# Nanobody mutations against 2-hydroxy-3-oxopropionate reductase

The target is 2-hydroxy-3-oxopropionate reductase from Bacillota.

Target sequence: MPLFEAMGKNIIYCGNSGMGQHTKMANQIAIAGAVTGVAEAIIYAEKMGLDQNTMLNAISAGAAGSWQMTNNGPKMINHDTTPGFFIKHFVKDMNIALDCATKNNLELPVLKLVQSMYQDMIDHGEEDLGTQAIYEYYLHK

Starting nanobody, numbered sequentially along the chain: QVQLVESGGGLVQAEGSLRLSCLVSGDVSGSNVLGWYRQAPGKQREFVARIIGGVLPQYADSVRGRFTISKDNSKKTLYLQMGSLQPEDTAVYYCRLVDGRTYWGQGTQVTVSS

This is the structural model for those sequences.
């Protein structure tokens, strides 16, 4: 096997020369937790009879707040799956992060589960939806 | 190497029951989506049931209330308990795992006679 192919497969994603890329991967790891957390909070609110918009407004300014809650939470409530950020691109980023984690003996169980849910969505033809469409996956509609 | 091996298929009369098993071997995390799909002759493979993270079951509308998915972690086995079977449930049933990538078993035939 040529050294270039082995280097290209592993080094491009995980080397020290990719420190800006590692920051991007850390960003995507955090987003994976945040977007699914927002989706689950909205599901909880619905099941408990809360007004979902009122619930989001009450918690968005506090410690639970995030860009995902403020910008994607309303889209989830309205069943608006139009992309700001495509699922296919998000899964690509999560795969890079998971590959790097594996090569460094780092377990990221939340990220791994979130990636599996989004990959399942891709396998069903939903790769061109926005990442907030994970809410529809939880509803399995 | 990840492998999925289904068993438990067979011929059953309408309103009968079957339990499918899927033995999961290899280096598999618990942070995955594991489930069942089926394919009838001349049709596309369709979702039946899945369990997300070992704790959250989901079902296709056509099987909800009749089928139950479960997992025995100690035996590394995914189950599909199928009840109230109807002729339209006739298909090859496939075990499916999403754990970084997608894996499929070889399938097991379920035939429901009227």
């Amino acid at each position: 096997m040529p050294l270039f192919e082995a280097m290209g497969k592993n080094i491009i994603y995980c080397g020290n020369s990719g420190m800006g890329q590692h920051t991007k991967m850390a960003n995507q790891i955090a987003i994976a937790g945040a977007v699914t957390g927002v989706a689950e909070a909205i599901i909880y609110a619905e099941k408990m009879g809360l007004d979902q918009n009122t619930m989001l407004n009450a918690i968005s300014a506090g410690a639970a707040g995030s860009w995902q809650m403020t910008n994607n939470g309303p889209k989830m409530i309205n069943h608006d799956t139009t992309p700001g950020f495509f699922i296919k691109h998000f899964v690509k980023d999560m795969n890079i992060a998971l590959d790097c984690a594996t090569k460094n003996n780092l377990e990221l169980p939340v990220l791994k589960l979130v990636q599996s849910m989004y990959q399942d969505m891709i396998d069903h033809g939903e790769e061109d939806l926005g990442t907030q469409a994970i809410y529809e996956y939880y509803l399995h509609k | 190497q990840v492998q999925l091996v289904e068993s438990g298929g067979g011929l059953v009369q309408a309103e009968g029951s079957l339990r499918l098993s899927c033995l999961v071997s290899g280096d598999v995390s618990g942070s995955n989506v594991l489930g069942w799909y089926r394919q009838a002759p001349g049709k596309q493979r369709e979702f039946v049931a899945r369990i997300i993270g070992g704790v959250l079951p989901q079902y296709a509308d056509s099987v909800r209330g009749r089928f139950t998915i479960s997992k025995d972690n100690s035996k590394k086995t995914l189950y599909l308990q199928m009840g109230s079977l109807q002729p339209e449930d006739t298909a090859v049933y496939y075990c499916r795992l999403v754990d970084g990538r997608t894996y499929w078993g070889q399938g097991t035939q379920v035939t429901v006679s009227s």

Nothing here was measured experimentally; all structures and binding effects are computational predictions.

## S29D/L56R

Problem: Binder S29 in CDR1 rests against target K112, and L56 in CDR2 grazes target Y138. What happens when both become charged in S29D/L56R?

Solution: The predicted effect is negative, so the starting design remains the parent. The variant has no reliable modelled pose. Aspartate beside a lysine looks attractive, but no such pairing is established, and either mutation could be responsible.

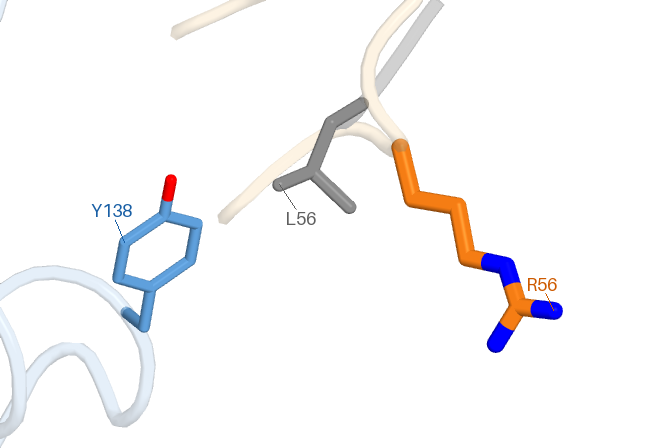
L56R near target Y138, overlaid on the parent's pose, with the old side chain gray, the new one orange and target residues blue. Each close-up shows one of several predicted models, with close polar atoms joined by dashes; the text counts only contacts that most of the models share.

## G53H/D99N

Problem: Binder G53 in CDR2 lightly touches target L113, while D99 in CDR3 brushes target K112 and S116. How does G53H/D99N fare?

Solution: This pair has a negative predicted effect and is dropped. Its placement on the target is uncertain. Histidine may crowd a tight spot, or removing the negative charge near K112 may matter.

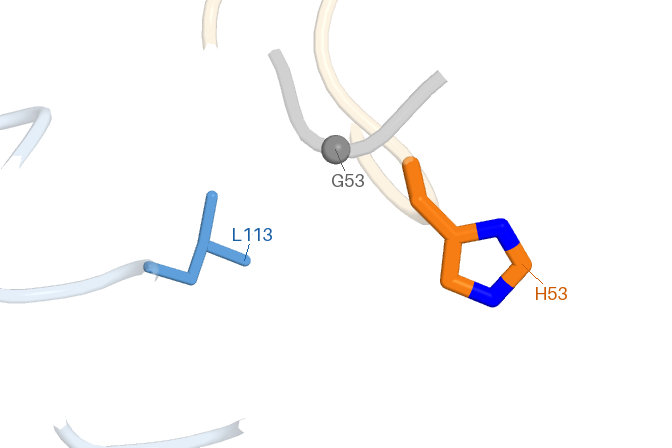
G53H near target L113, overlaid on the parent's pose.

## I52Y/Y59M

Problem: In CDR2, binder I52 lies against target M117 and Y137, and Y59 just reaches target H140. What does I52Y/Y59M do?

Solution: The prediction is negative, and the parent stays. No dependable pose emerges. Tyrosine may fit poorly where the compact isoleucine sat, although Y59M could also contribute.

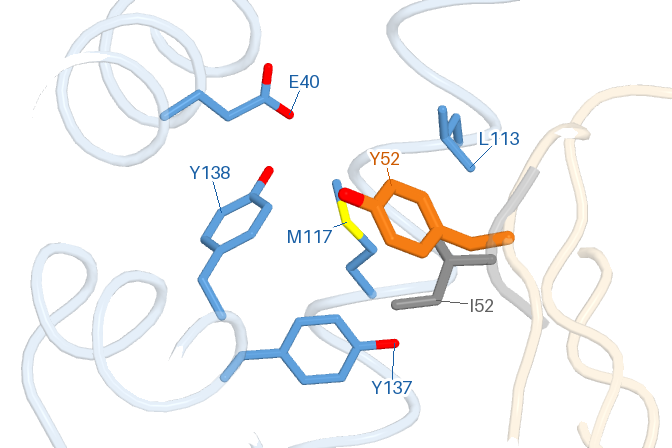
I52Y with target E40, L113, M117, Y137 and Y138.

## R50G

Problem: Binder R50 in CDR2 forms a salt bridge with target D120 and leans on Y137. What follows when R50G removes the side chain?

Solution: The effect on predicted binding is negative, and R50 is retained. The variant cannot be placed confidently. Glycine offers neither a charge for D120 nor a surface for Y137, which probably explains the loss.

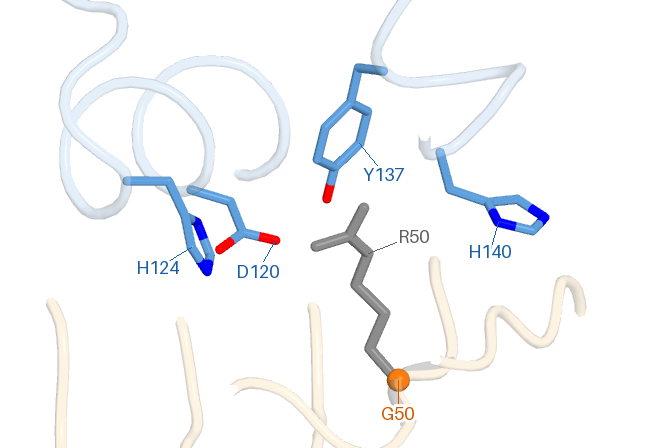
R50G with target D120, H124, Y137 and H140, overlaid on the parent's pose.

## L56F

Problem: Binder L56 makes only glancing contact with target Y138. How does an aromatic ring fare here, in L56F?

Solution: L56F comes out negative in the prediction and is set aside. Aromatic rings can pack well together, but there is no trustworthy pose to show that here. The leucine's faint contact does not explain the result.

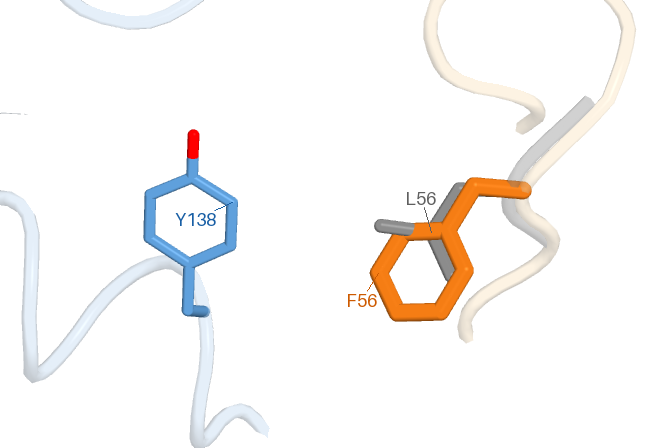
L56F beside target Y138.

## S31H

Problem: Binder S31 in CDR1 hydrogen-bonds to the backbone of target P109 and nestles against P109, K112 and L113. What is the effect of S31H?

Solution: The predicted effect is neutral, so the parent is unchanged. H31 touches only P109 and makes no backbone hydrogen bond. That this costs so little suggests the serine's bond is dispensable.

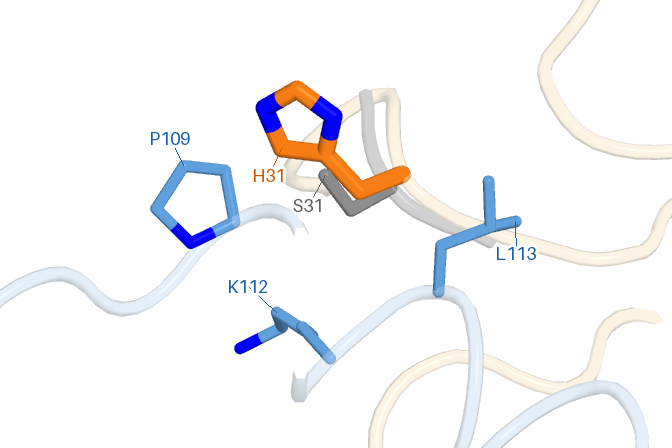
S31H with target P109, K112 and L113.

## S31I/Q58N

Problem: Binder S31 sits against target P109, K112 and L113. Q58 in CDR2 hydrogen-bonds to the backbone of target Y137 and Y138 and contacts H140. What comes of S31I/Q58N?

Solution: Together they have a negative predicted effect, and neither is kept. The binding geometry is unresolved. Branched isoleucine may sit awkwardly, or the shorter asparagine may fall short of the target backbone.

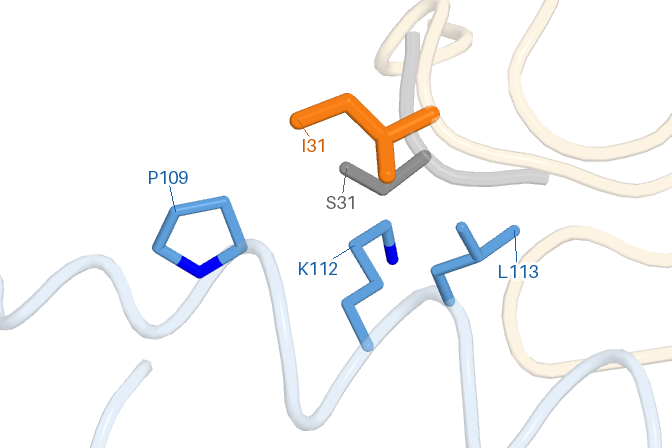
S31I with target P109, K112 and L113.

## R50Y

Problem: Binder R50 pairs with target D120 and lies along Y137. How does the design respond to R50Y?

Solution: The predicted effect is negative, and arginine stays. No convincing pose is found. Tyrosine supplies bulk and a hydroxyl but no positive charge, so this result and R50G both point toward the salt bridge with D120.

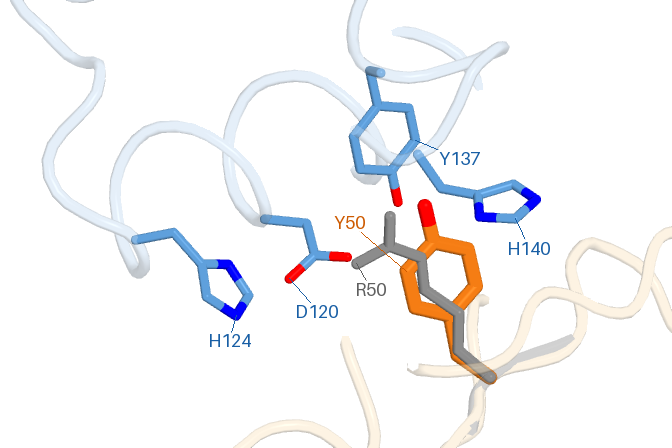
R50Y with target D120, H124, Y137 and H140, overlaid on the parent's pose.

## S31Y

Problem: Binder S31 meets target P109, K112 and L113, with its hydrogen bond going to the P109 backbone. What does S31Y bring?

Solution: The predicted effect is positive, and this variant becomes the parent. Y31 gives up the hydrogen bond but keeps contact with P109, K112 and L113. Its broad ring probably covers the proline, the leucine and the lysine's hydrocarbon stem better than serine does. Histidine reached only P109, so shape seems to matter as well as size.

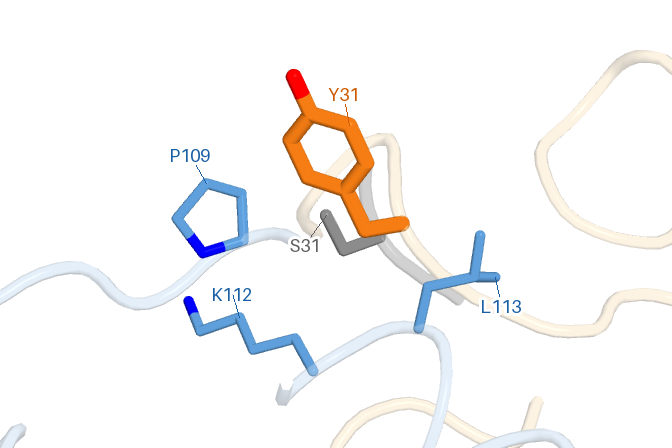
S31Y with target P109, K112 and L113.

## Q58N

Problem: Binder Q58 bonds to the backbone of target Y137 and Y138 and touches H140. What does Q58N do alone, in the parent carrying Y31?

Solution: Shortening the side chain has a negative predicted effect, so Q58 stays. N58 still touches H140 but loses the backbone bonds, probably for lack of reach. Elsewhere, binder Y37 gains a hydrogen bond to target D120 and binder D99 a salt bridge to target K112, while binder G100 loses its backbone bond to target Q115. The gains apparently do not compensate.

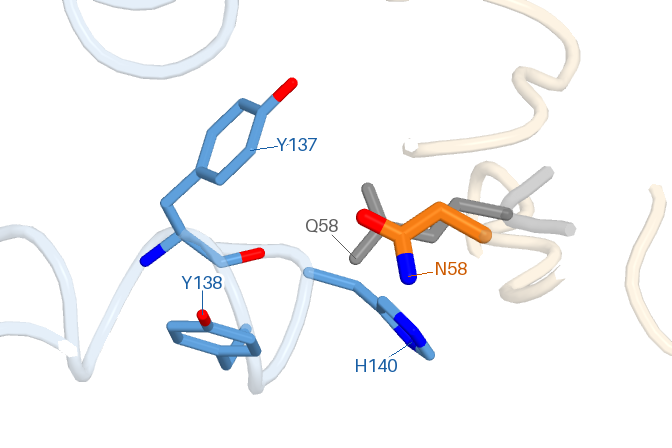
Q58N with target Y137, Y138 and H140.

## Q58S/V98G

Problem: Binder Q58 reaches the backbone of target Y137 and Y138, while V98 in CDR3 sits against target S116 and Q119. How does Q58S/V98G compare with the parent?

Solution: The predicted effect is strongly negative, and the variant is discarded. It has no well-defined pose. Serine is probably too short for the backbone bonds, and glycine removes valine's packing surface, but their shares cannot be separated.

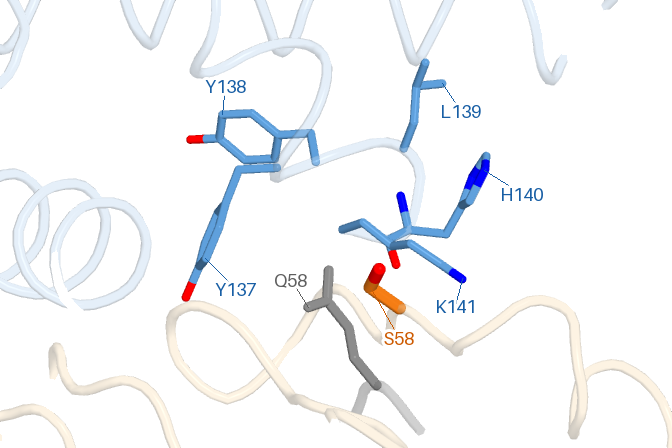
Q58S with target Y137, Y138, L139, H140 and K141.

## G100D

Problem: Binder G100 in CDR3 hydrogen-bonds through its backbone to target Q115. What happens with G100D?

Solution: A large negative effect is predicted, and glycine is kept. The model cannot settle on a pose, leaving the cause unclear. One possibility is that this part of the target tolerates an added negative charge poorly.

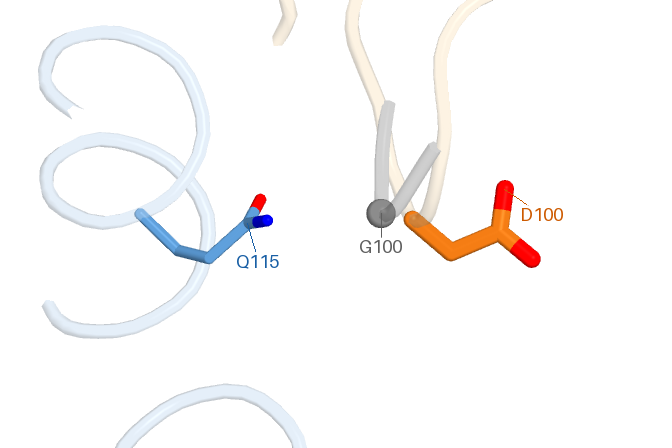
G100D near target Q115, overlaid on the parent's pose.

## R50I/G53K

Problem: In this parent, binder R50 pairs with target D120, contacts Y137 and hydrogen-bonds to H140. Binder G53 skims target L113. What is the result of R50I/G53K?

Solution: The prediction is sharply negative, so the parent stands. No reliable pose is obtained. Isoleucine cannot form the salt bridge, consistent with the other R50 replacements, and lysine at 53 may add a penalty of its own.

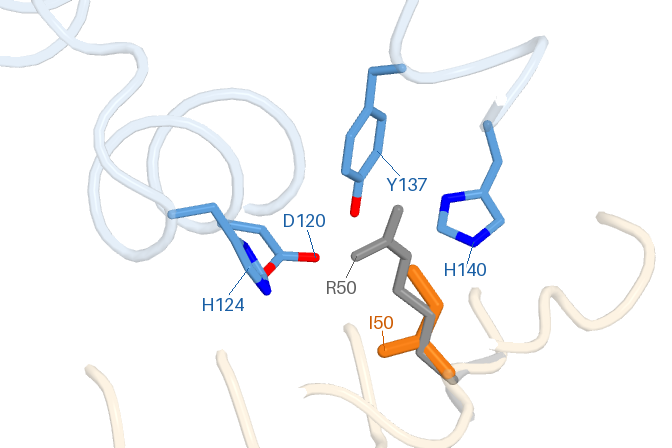
R50I with target D120, H124, Y137 and H140, overlaid on the parent's pose.

## Q58Y/G100Y

Problem: Binder Q58 bonds to the backbone of target Y137 and Y138, and the backbone of binder G100 bonds to target Q115. How does Q58Y/G100Y fare?

Solution: The predicted effect is essentially neutral, and the pair is not adopted. Y58 keeps the Y138 backbone bond and H140 contact but loses the Y137 bond. Y100 preserves the Q115 bond, lies against target N95 and target D99, and hydrogen-bonds to the latter.

Gains and losses may cancel. Position 100 can evidently hold a large residue in this setting, so the G100D penalty may reflect repulsion from target D99 more than crowding.

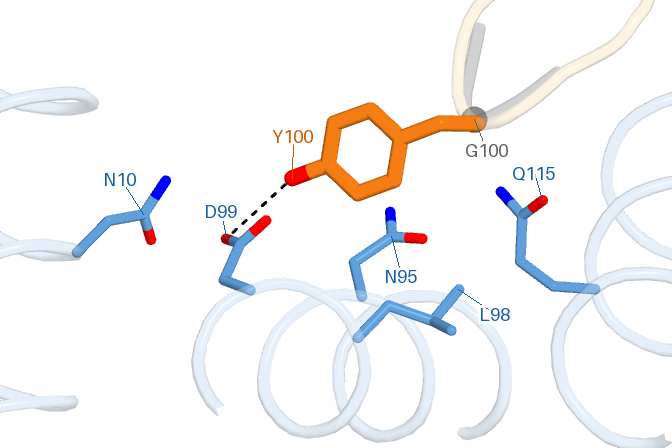
G100Y with target N10, N95, L98, D99 and Q115, the parent overlaid on the variant's pose.

## G30S/R96K

Problem: Binder G30 in CDR1 has no persistent target contact. R96 in CDR3 forms salt bridges with target D120 and D123 and presses against D123. What does G30S/R96K do?

Solution: The predicted effect is strongly positive, making this the new parent. S30 also lacks steady contact, and K96 preserves the salt bridges. Binder V98 now also touches target D120, and binder T102 packs against target D123.

The slimmer lysine may let CDR3 settle closer to the acidic patch, or serine may steady CDR1. Neither mutation is tested alone, so the credit belongs to the pair.

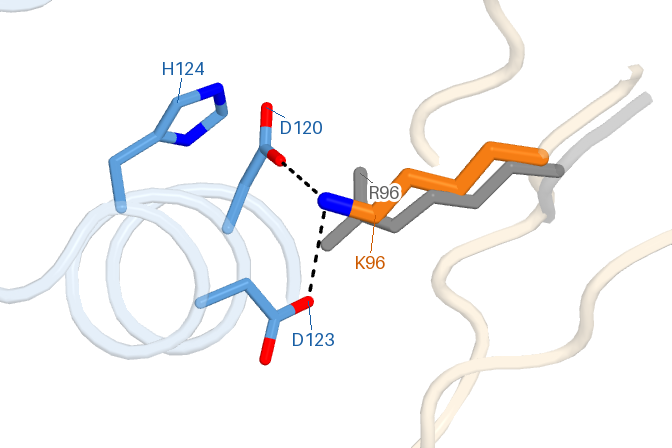
R96K with target D120, D123 and H124.

## G53P

Problem: Binder G53 is only just in contact with target L113. What is the effect of G53P?

Solution: The computed effect is large and negative, and G53 remains. P53 does pack against L113, so the contacts do not explain the loss. CDR2 may need a backbone shape that glycine allows, which would also fit the variants containing G53H and G53K.

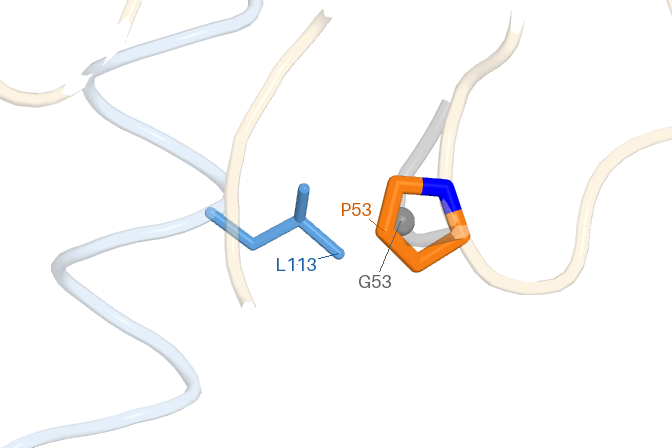
G53P beside target L113.

## I52L/K96Y

Problem: Binder I52 contacts target M117 and Y137, and binder K96 forms salt bridges with target D120 and D123. How does I52L/K96Y turn out?

Solution: Predicted binding takes a strongly negative turn, and both mutations are dropped. L52 keeps the isoleucine's partners. Y96 touches and hydrogen-bonds to D120, but the salt bridges are gone. Binder R50 gains hydrogen bonds to target Y137, while binder Q58 trades its Y137 and Y138 backbone bonds for a bond to H140.

Losing the positive charge is a likely cause, though I52L may contribute to the rearrangement around CDR2.

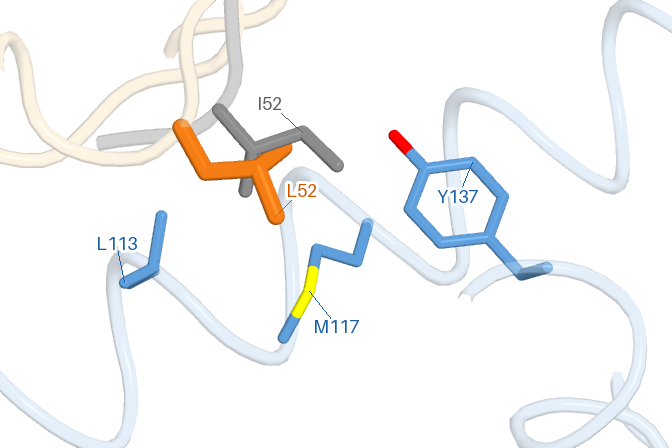
I52L with target L113, M117 and Y137.

## D99E

Problem: Binder D99 only grazes target S116 in this parent. What happens when D99E lengthens the side chain and keeps its charge?

Solution: The predicted effect is positive, and D99E is carried forward. E99 lightly touches target K112 and Q115. Extra reach may bring its charge nearer the lysine, but no salt bridge is seen, and these faint contacts do not fully explain the gain.

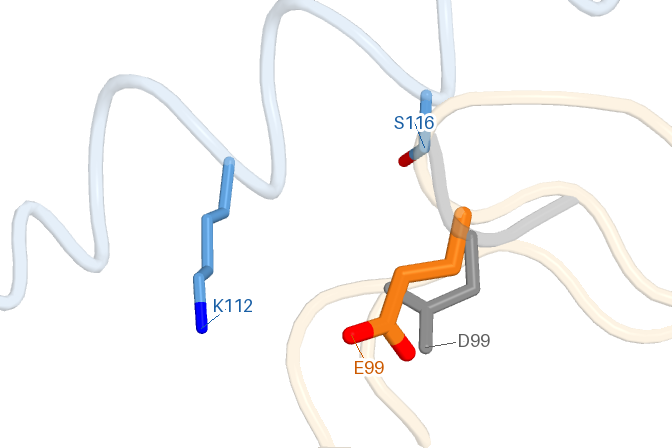
D99E with target K112 and S116.

## G30S/S31Y/R96K/D99E

The best design carries G30S/S31Y/R96K/D99E. Its predicted improvement over the start is large, and its interface is modelled with confidence.

Final sequence: QVQLVESGGGLVQAEGSLRLSCLVSGDVSSYNVLGWYRQAPGKQREFVARIIGGVLPQYADSVRGRFTISKDNSKKTLYLQMGSLQPEDTAVYYCKLVEGRTYWGQGTQVTVSS

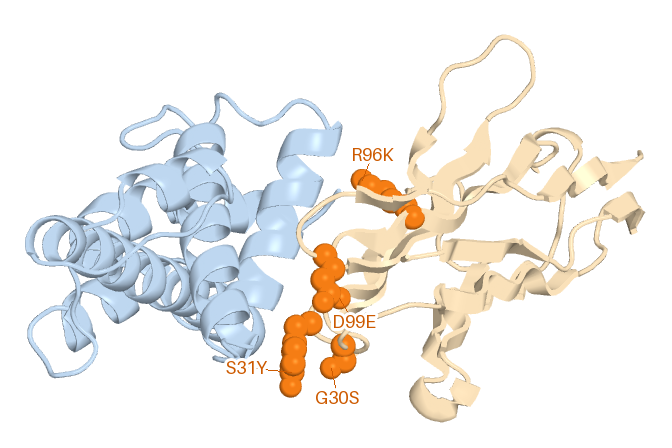
The final complex, with the target pale blue, the binder pale orange and side chains that differ from the start shown as orange spheres.

## What this target wants from a binder

The predictions favor positive charge facing target D120 and D123, supplied by binder R50 and K96, with lysine's advantage over arginine seen only alongside S30. Binder T102 adds a hydrogen bond to D123, and framework Y37 bonds to target H124.

Beside this acidic patch, they favor nonpolar packing: binder Y31 over target P109, K112 and L113, V33 against S116 and M117, I52 against M117 and Y137, and V98 against S116, Q119 and D120.

At the edges, binder position 58 appears to need enough length to hydrogen-bond to the target backbone around Y137 and Y138, as glutamine does. Binder G100 holds target Q115 through its backbone, and glutamate is preferred to aspartate at binder position 99.

The predictions argue against removing the charge at binder position 50 or 96, shortening Q58, or introducing P53, F56 or D100. Even positions with little target contact can be costly to change.